The target was an ACB domain-containing protein from Chrysomelidae.

Target sequence: MLFMGVYYQSEQEKKFKTACETARKLSKRTPNNEVIELYSLYKQATVGNINVAKPADEFARKKWEAWHSKRGVTVNKAKEQYVAKVKYLSGVYT

Starting minibinder sequence: QSVSKNDIVWVIIMLEMLIDYVDQKLSSDGEDSISKEELREVIEDFIYYISLLIKLLKELKKKKKQ

This is the structural model for those sequences.
């Protein structure tokens, strides 16, 4: 049981890391709204629930709001959604 | 074509994600470390986004003063 759980997490982590690399190469050709969505999932996947106060700066606030919109999504689920989103985008914008 | 505040946010996000990518690679165990080729690409991307940010901020400043 623990072995299968550890194996599954290892495979998920590999997919997530590969997706991060793919996303870096895609981002110049990806519409701004899709990049913001990837950012929101990335922050939820790497940090979890937003843990900083809403900033006063307009640009920082937009970033904050994107991350905040994923509050409550588990880290594992955020990684799955990120991987799926990158796969989708790579099929449309490569 | 027109510069918007969303374009500035987008570039800032790209810079943050690029920095986090490098941090992840530098924190990884050996086999997952950043290659010379990847490092060159990252540096080129960083220069590109910084240059773009400067251009966009200058253009946005001109529009606000009109």

All structures and effects on binding described here were predicted by computation, and none was measured.

In the model, I13F appeared to leave the binder worse at binding the target than the starting design. In binder helix 1, I13 had rested against target I36, Y39 and K63. Phenylalanine kept those partners and reached target V35 as well, so the ring may have been too bulky for the site despite its wider contact. The starting design remained the incumbent.

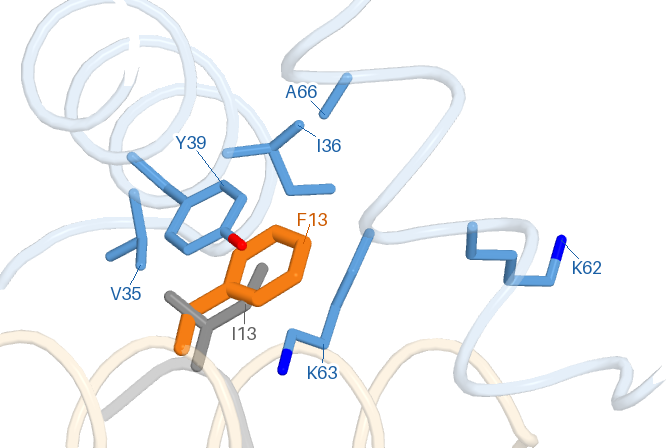
Binder swap I13F with target V35, I36, Y39 and K63, showing the old side chain in gray, the new one in orange and target residues in blue. Throughout, dashed lines are the polar contacts of just the one model drawn; some don't hold up in repeat predictions, and the text doesn't count them.

I13A, at the same position, greatly strengthened predicted binding and gave a new incumbent. Alanine retained close contact only with target Y39, while binder M14, Y21 and E38 gained contacts with target V35, C20 and R24, respectively. A small side chain here probably let the surrounding residues settle against the target.

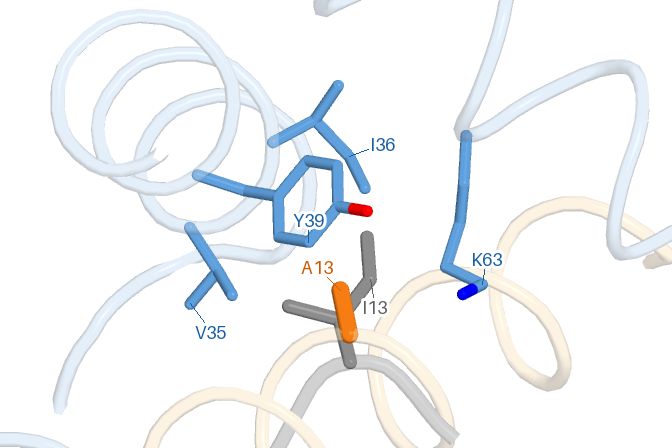
Binder swap I13A with target V35, I36, Y39 and K63.

The design combining D7L, V9H and A13V was predicted to bind less strongly than the incumbent. Binder position 7 exchanged a hydrogen bond to target N32 for contact with K28, histidine lost target K62, and valine added target V35 and F59. The binder shifted, and its K5 lost target E58 and F59. Renewed crowding at position 13 was plausible, but no swap could be singled out.

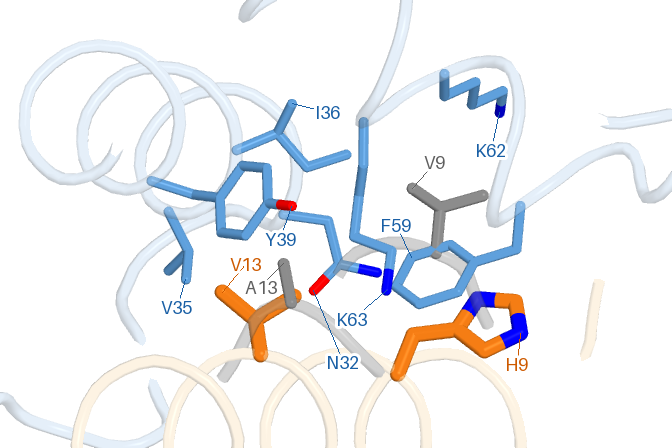
Binder swaps A13V and V9H with target V35, Y39, F59 and K62.

When introduced into the binder, K65A had no appreciable effect on modelled binding and was not kept. Neither lysine nor alanine made a lasting target contact from this position at the end of helix 2, consistent with the neutral result.

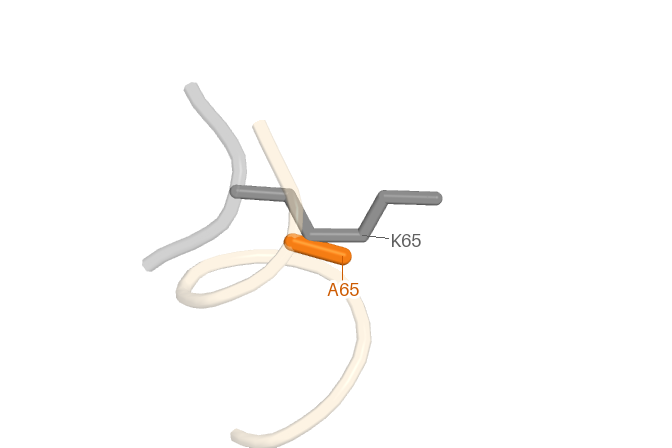
Binder swap K65A, with no target residue near enough to be drawn.

The D45E design looked, in the model, like neither a better nor a worse binder than the incumbent, which stayed in place. In binder helix 2, D45 had formed salt bridges with target R24 and K28. The longer glutamate lost K28 but lay against R24 and preserved that bridge, suggesting that either acid suited this basic patch.

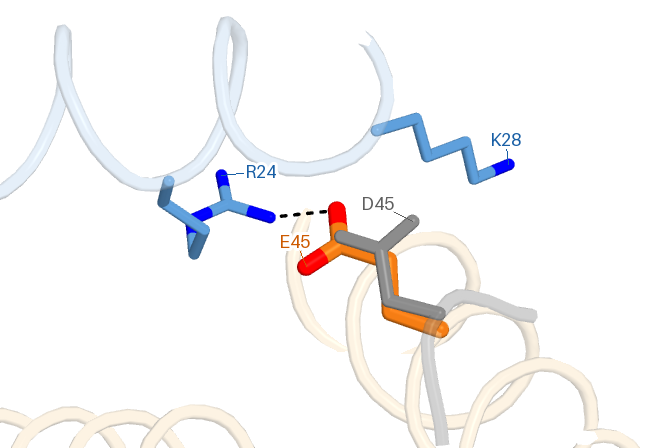
Binder swap D45E with target R24 and K28.

The E41F swap sharply reduced predicted affinity and was discarded. Binder E41, in helix 2, had formed a salt bridge with target R24, whereas phenylalanine found no stable partner. Neighbouring binder V42 also lost contact with R24. The acid therefore seemed important for holding this part of the helix against the arginine.

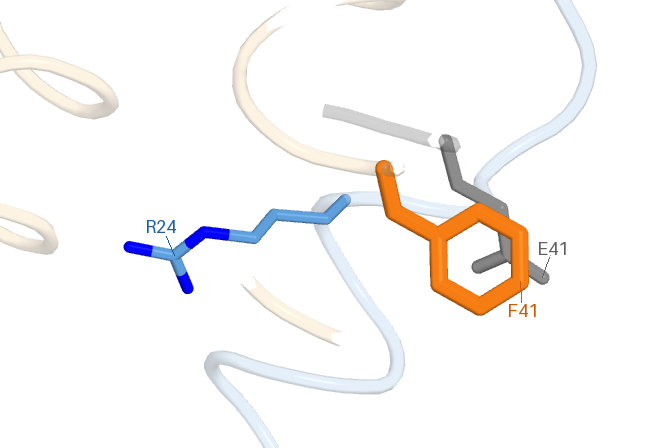
Binder swap E41F with target R24.

In the model, Q24T appeared to leave the binder no better or worse at binding, and the incumbent stood. Neither glutamine nor threonine at this helix 1 position engaged the target consistently, so exchanging one polar side chain for another probably mattered little.

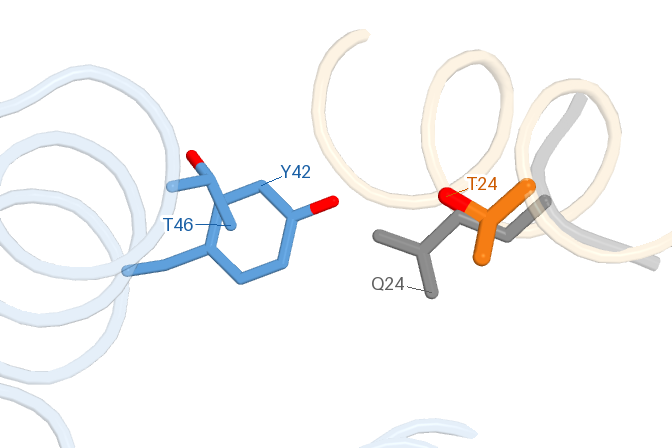
Binder swap Q24T with target Y42 and T46.

V9L in binder helix 1 greatly weakened predicted binding and was dropped. Valine had nestled against target F59 and K62. Leucine kept only F59, and binder K5 no longer lay against target E58. The site appeared to prefer the compact, branched shape of valine to a longer hydrophobic side chain.

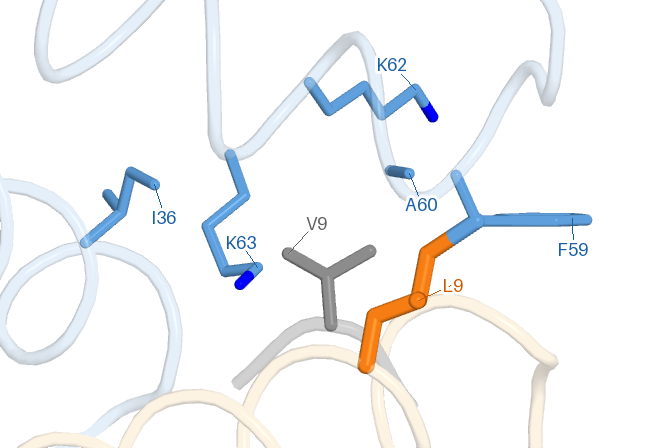
Binder swap V9L with target I36, F59, K62 and K63.

The design carrying V9G, I12L and E41R was computed to bind far less strongly than the incumbent. Glycine only grazed target F59 and K63, and binder L12 kept target K63 but lost F59. Arginine replaced the acid facing target R24 with a like charge, removing that salt bridge. Poorer packing and lost charge pairing could both have contributed, although their shares were not separable.

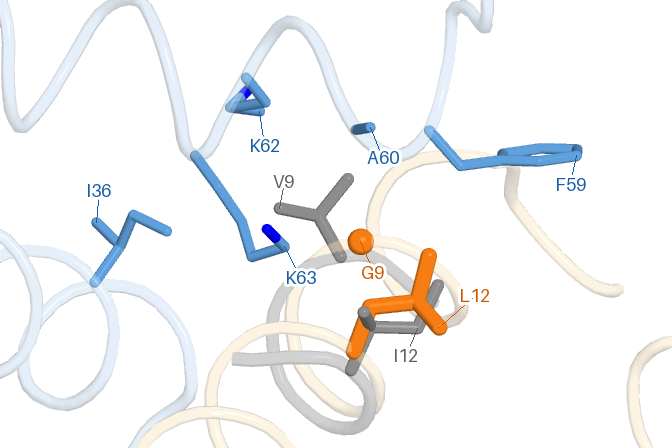
Binder swaps V9G and I12L with target F59, K62 and K63.

When introduced together, M14L, E16Y and L18E severely impaired predicted binding and were rejected. In helix 1, binder M14 had contacted target S27 and V35, and binder L18 had contacted target R24. Binder E16 had hydrogen-bonded to target Y39 and formed salt bridges with target K43 and K63, charge pairs that tyrosine could not supply. The new design could not be placed reliably on the target, so no contacts were available to establish the cause.

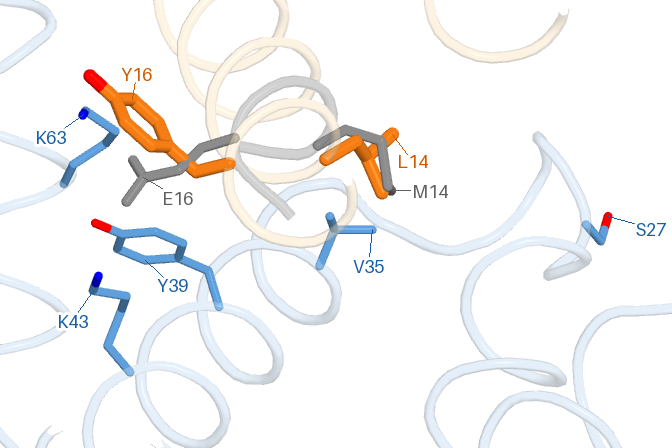
Binder swaps E16Y and M14L with target S27, V35, Y39, K43 and K63.

The W10R design looked like a better binder than the incumbent in the prediction, and replaced it. Arginine in helix 1 preserved the contacts that tryptophan had made with target N32 and V35, and added hydrogen bonds to the backbone of target S27 and T30. Its long stem could pack while its polar tip reached this loop. That gain apparently outweighed the loss of binder Y21 contacts with target C20 and R24, and of the bridge from binder E38 to target R24.

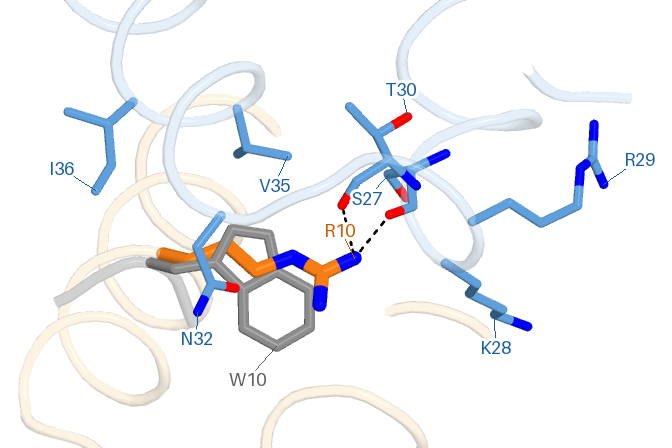
Binder swap W10R with target S27, T30, N32 and V35.

The E38R swap was roughly neutral for predicted affinity and was not retained. In binder helix 2, E38 had sat near the like-charged target E21. Arginine turned that encounter into a salt bridge but brought its own charge close to target R24, possibly trading one repulsion for another.

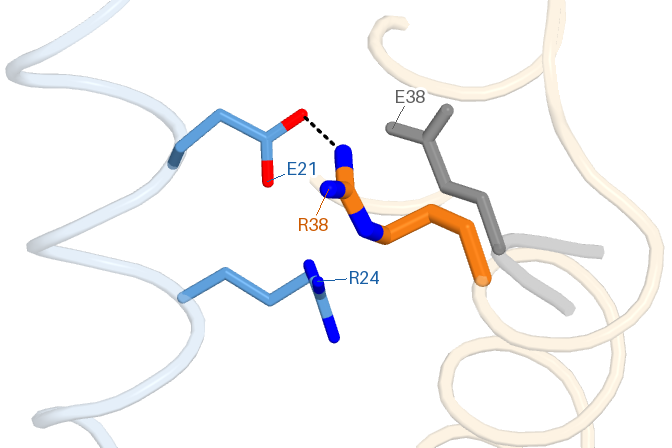
Binder swap E38R with target E21 and R24.

In the model, R10H, M17F and Q24F together appeared to leave the binder far worse at binding than the incumbent. Histidine contacted target N32 and V35, hydrogen-bonding to the former, but lost the bonds to the loop backbone. Binder F17 kept target Y42 and exchanged Y39 for C20 and R24, while binder F24 settled against target K17. The added aromatic contacts seemed not to offset the losses, though no single swap could be blamed.

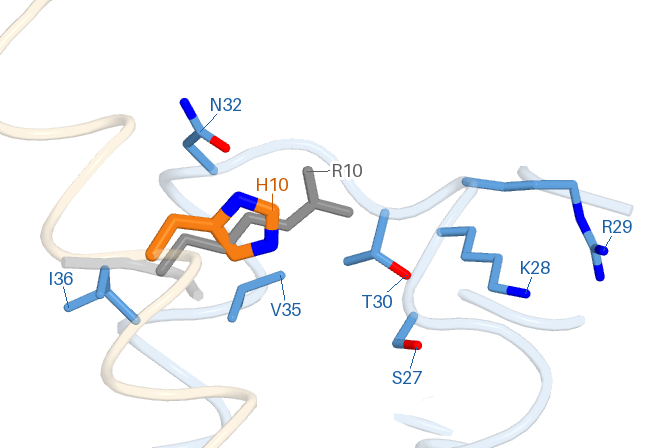
Binder swap R10H with target S27, T30, N32 and V35.

D7S, Y21R and L60Y jointly strengthened predicted binding, and all three passed into the incumbent. Serine gave up the hydrogen bond to target N32. Binder positions 21 and 60 had only brushed the target, but R21 in helix 1 now lay against target C20 and Y42, and Y60 in helix 2 met target E58 and F59, with a hydrogen bond to E58. Firmer contact at both ends of the interface may have explained the gain, which could be credited only to the set.

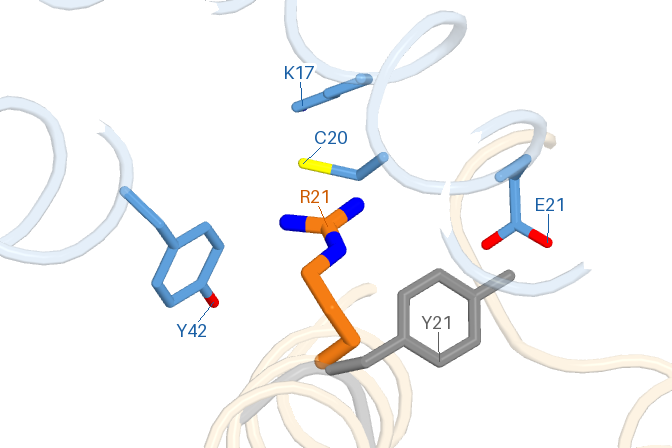
Binder swap Y21R with target K17, C20, E21 and Y42.

The design with K5V, R21I and K36P was expected to bind about as strongly as the incumbent and did not replace it. Binder V5 still touched target E58, F59 and K62 but lacked the salt bridge to E58. Binder I21 kept target C20 and lost Y42, while position 36 in helix 2 remained out of contact. Restored hydrogen bonds from binder S7 to target N32, and from binder R10 to the target S27 backbone, may have compensated.

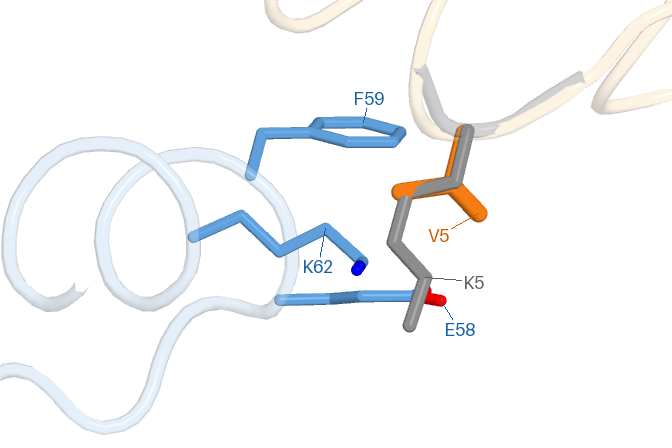
Binder swap K5V with target E58, F59 and K62.

When introduced together, R10I, E41R and Y48W impaired modelled binding and were not adopted. Isoleucine contacted target N32, V35 and I36 but could not reproduce the arginine's hydrogen bonds. Binder R41 lost the salt bridge to target R24, while binder W48 rested on target K28 as tyrosine had. The lost polar contacts were a likely cause, although the swaps were not tested separately.

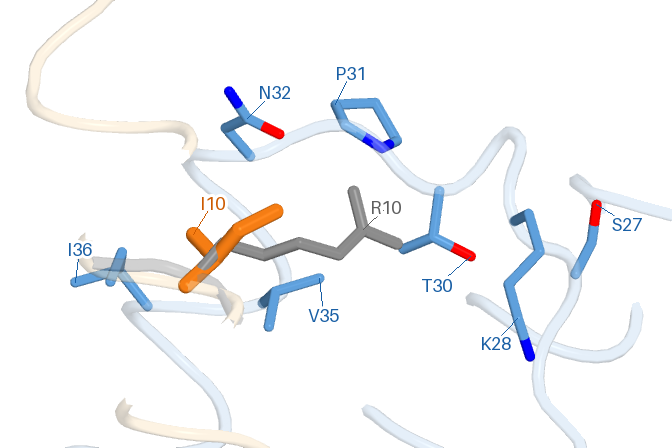
Binder swap R10I with target K28, T30, N32, V35 and I36.

The best design overall carried D7S, W10R, I13A, Y21R and L60Y. It was predicted to bind far better than the starting design, and its interface was modelled with confidence.

Final sequence: QSVSKNSIVRVIAMLEMLIDRVDQKLSSDGEDSISKEELREVIEDFIYYISLLIKLLKEYKKKKKQ

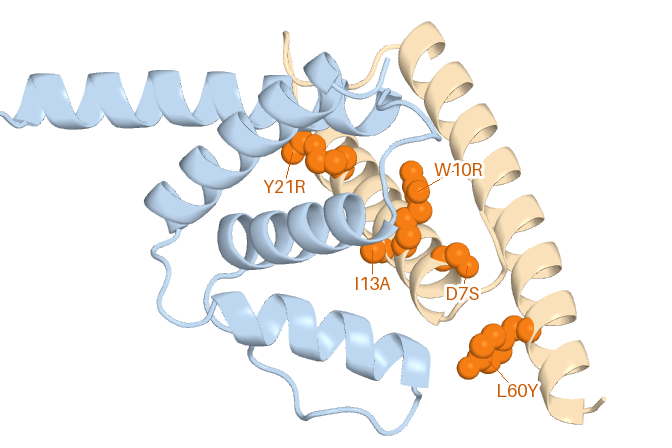
The whole final complex, with the target in pale blue, the binder in pale orange and side chains that differ from the start as orange spheres.

Overall, the predictions favored a closely fitted binder helix 1 against target I36, Y39 and F59. Alanine suited binder position 13, and valine suited position 9, with binder I8 and I12 also covering target F59. Arginine was preferred at binder position 10, where it combined packing with hydrogen bonds to the target loop. Binder E16 paired with target K43 and K63, though its contribution was never isolated.

In binder helix 2, the predictions favored an acid at position 41 facing target R24, and accepted either acid at position 45. Binder Y60 was favored as part of a set with S7 and R21, while the single swaps at binder positions 24, 38 and 65 made little difference. The changes to avoid in the binder were bulk at position 13, a longer side chain at position 9 and loss of the acid at position 41. Evidence from combined swaps also argued against glycine at position 9 and against giving up the backbone hydrogen bonds made by R10.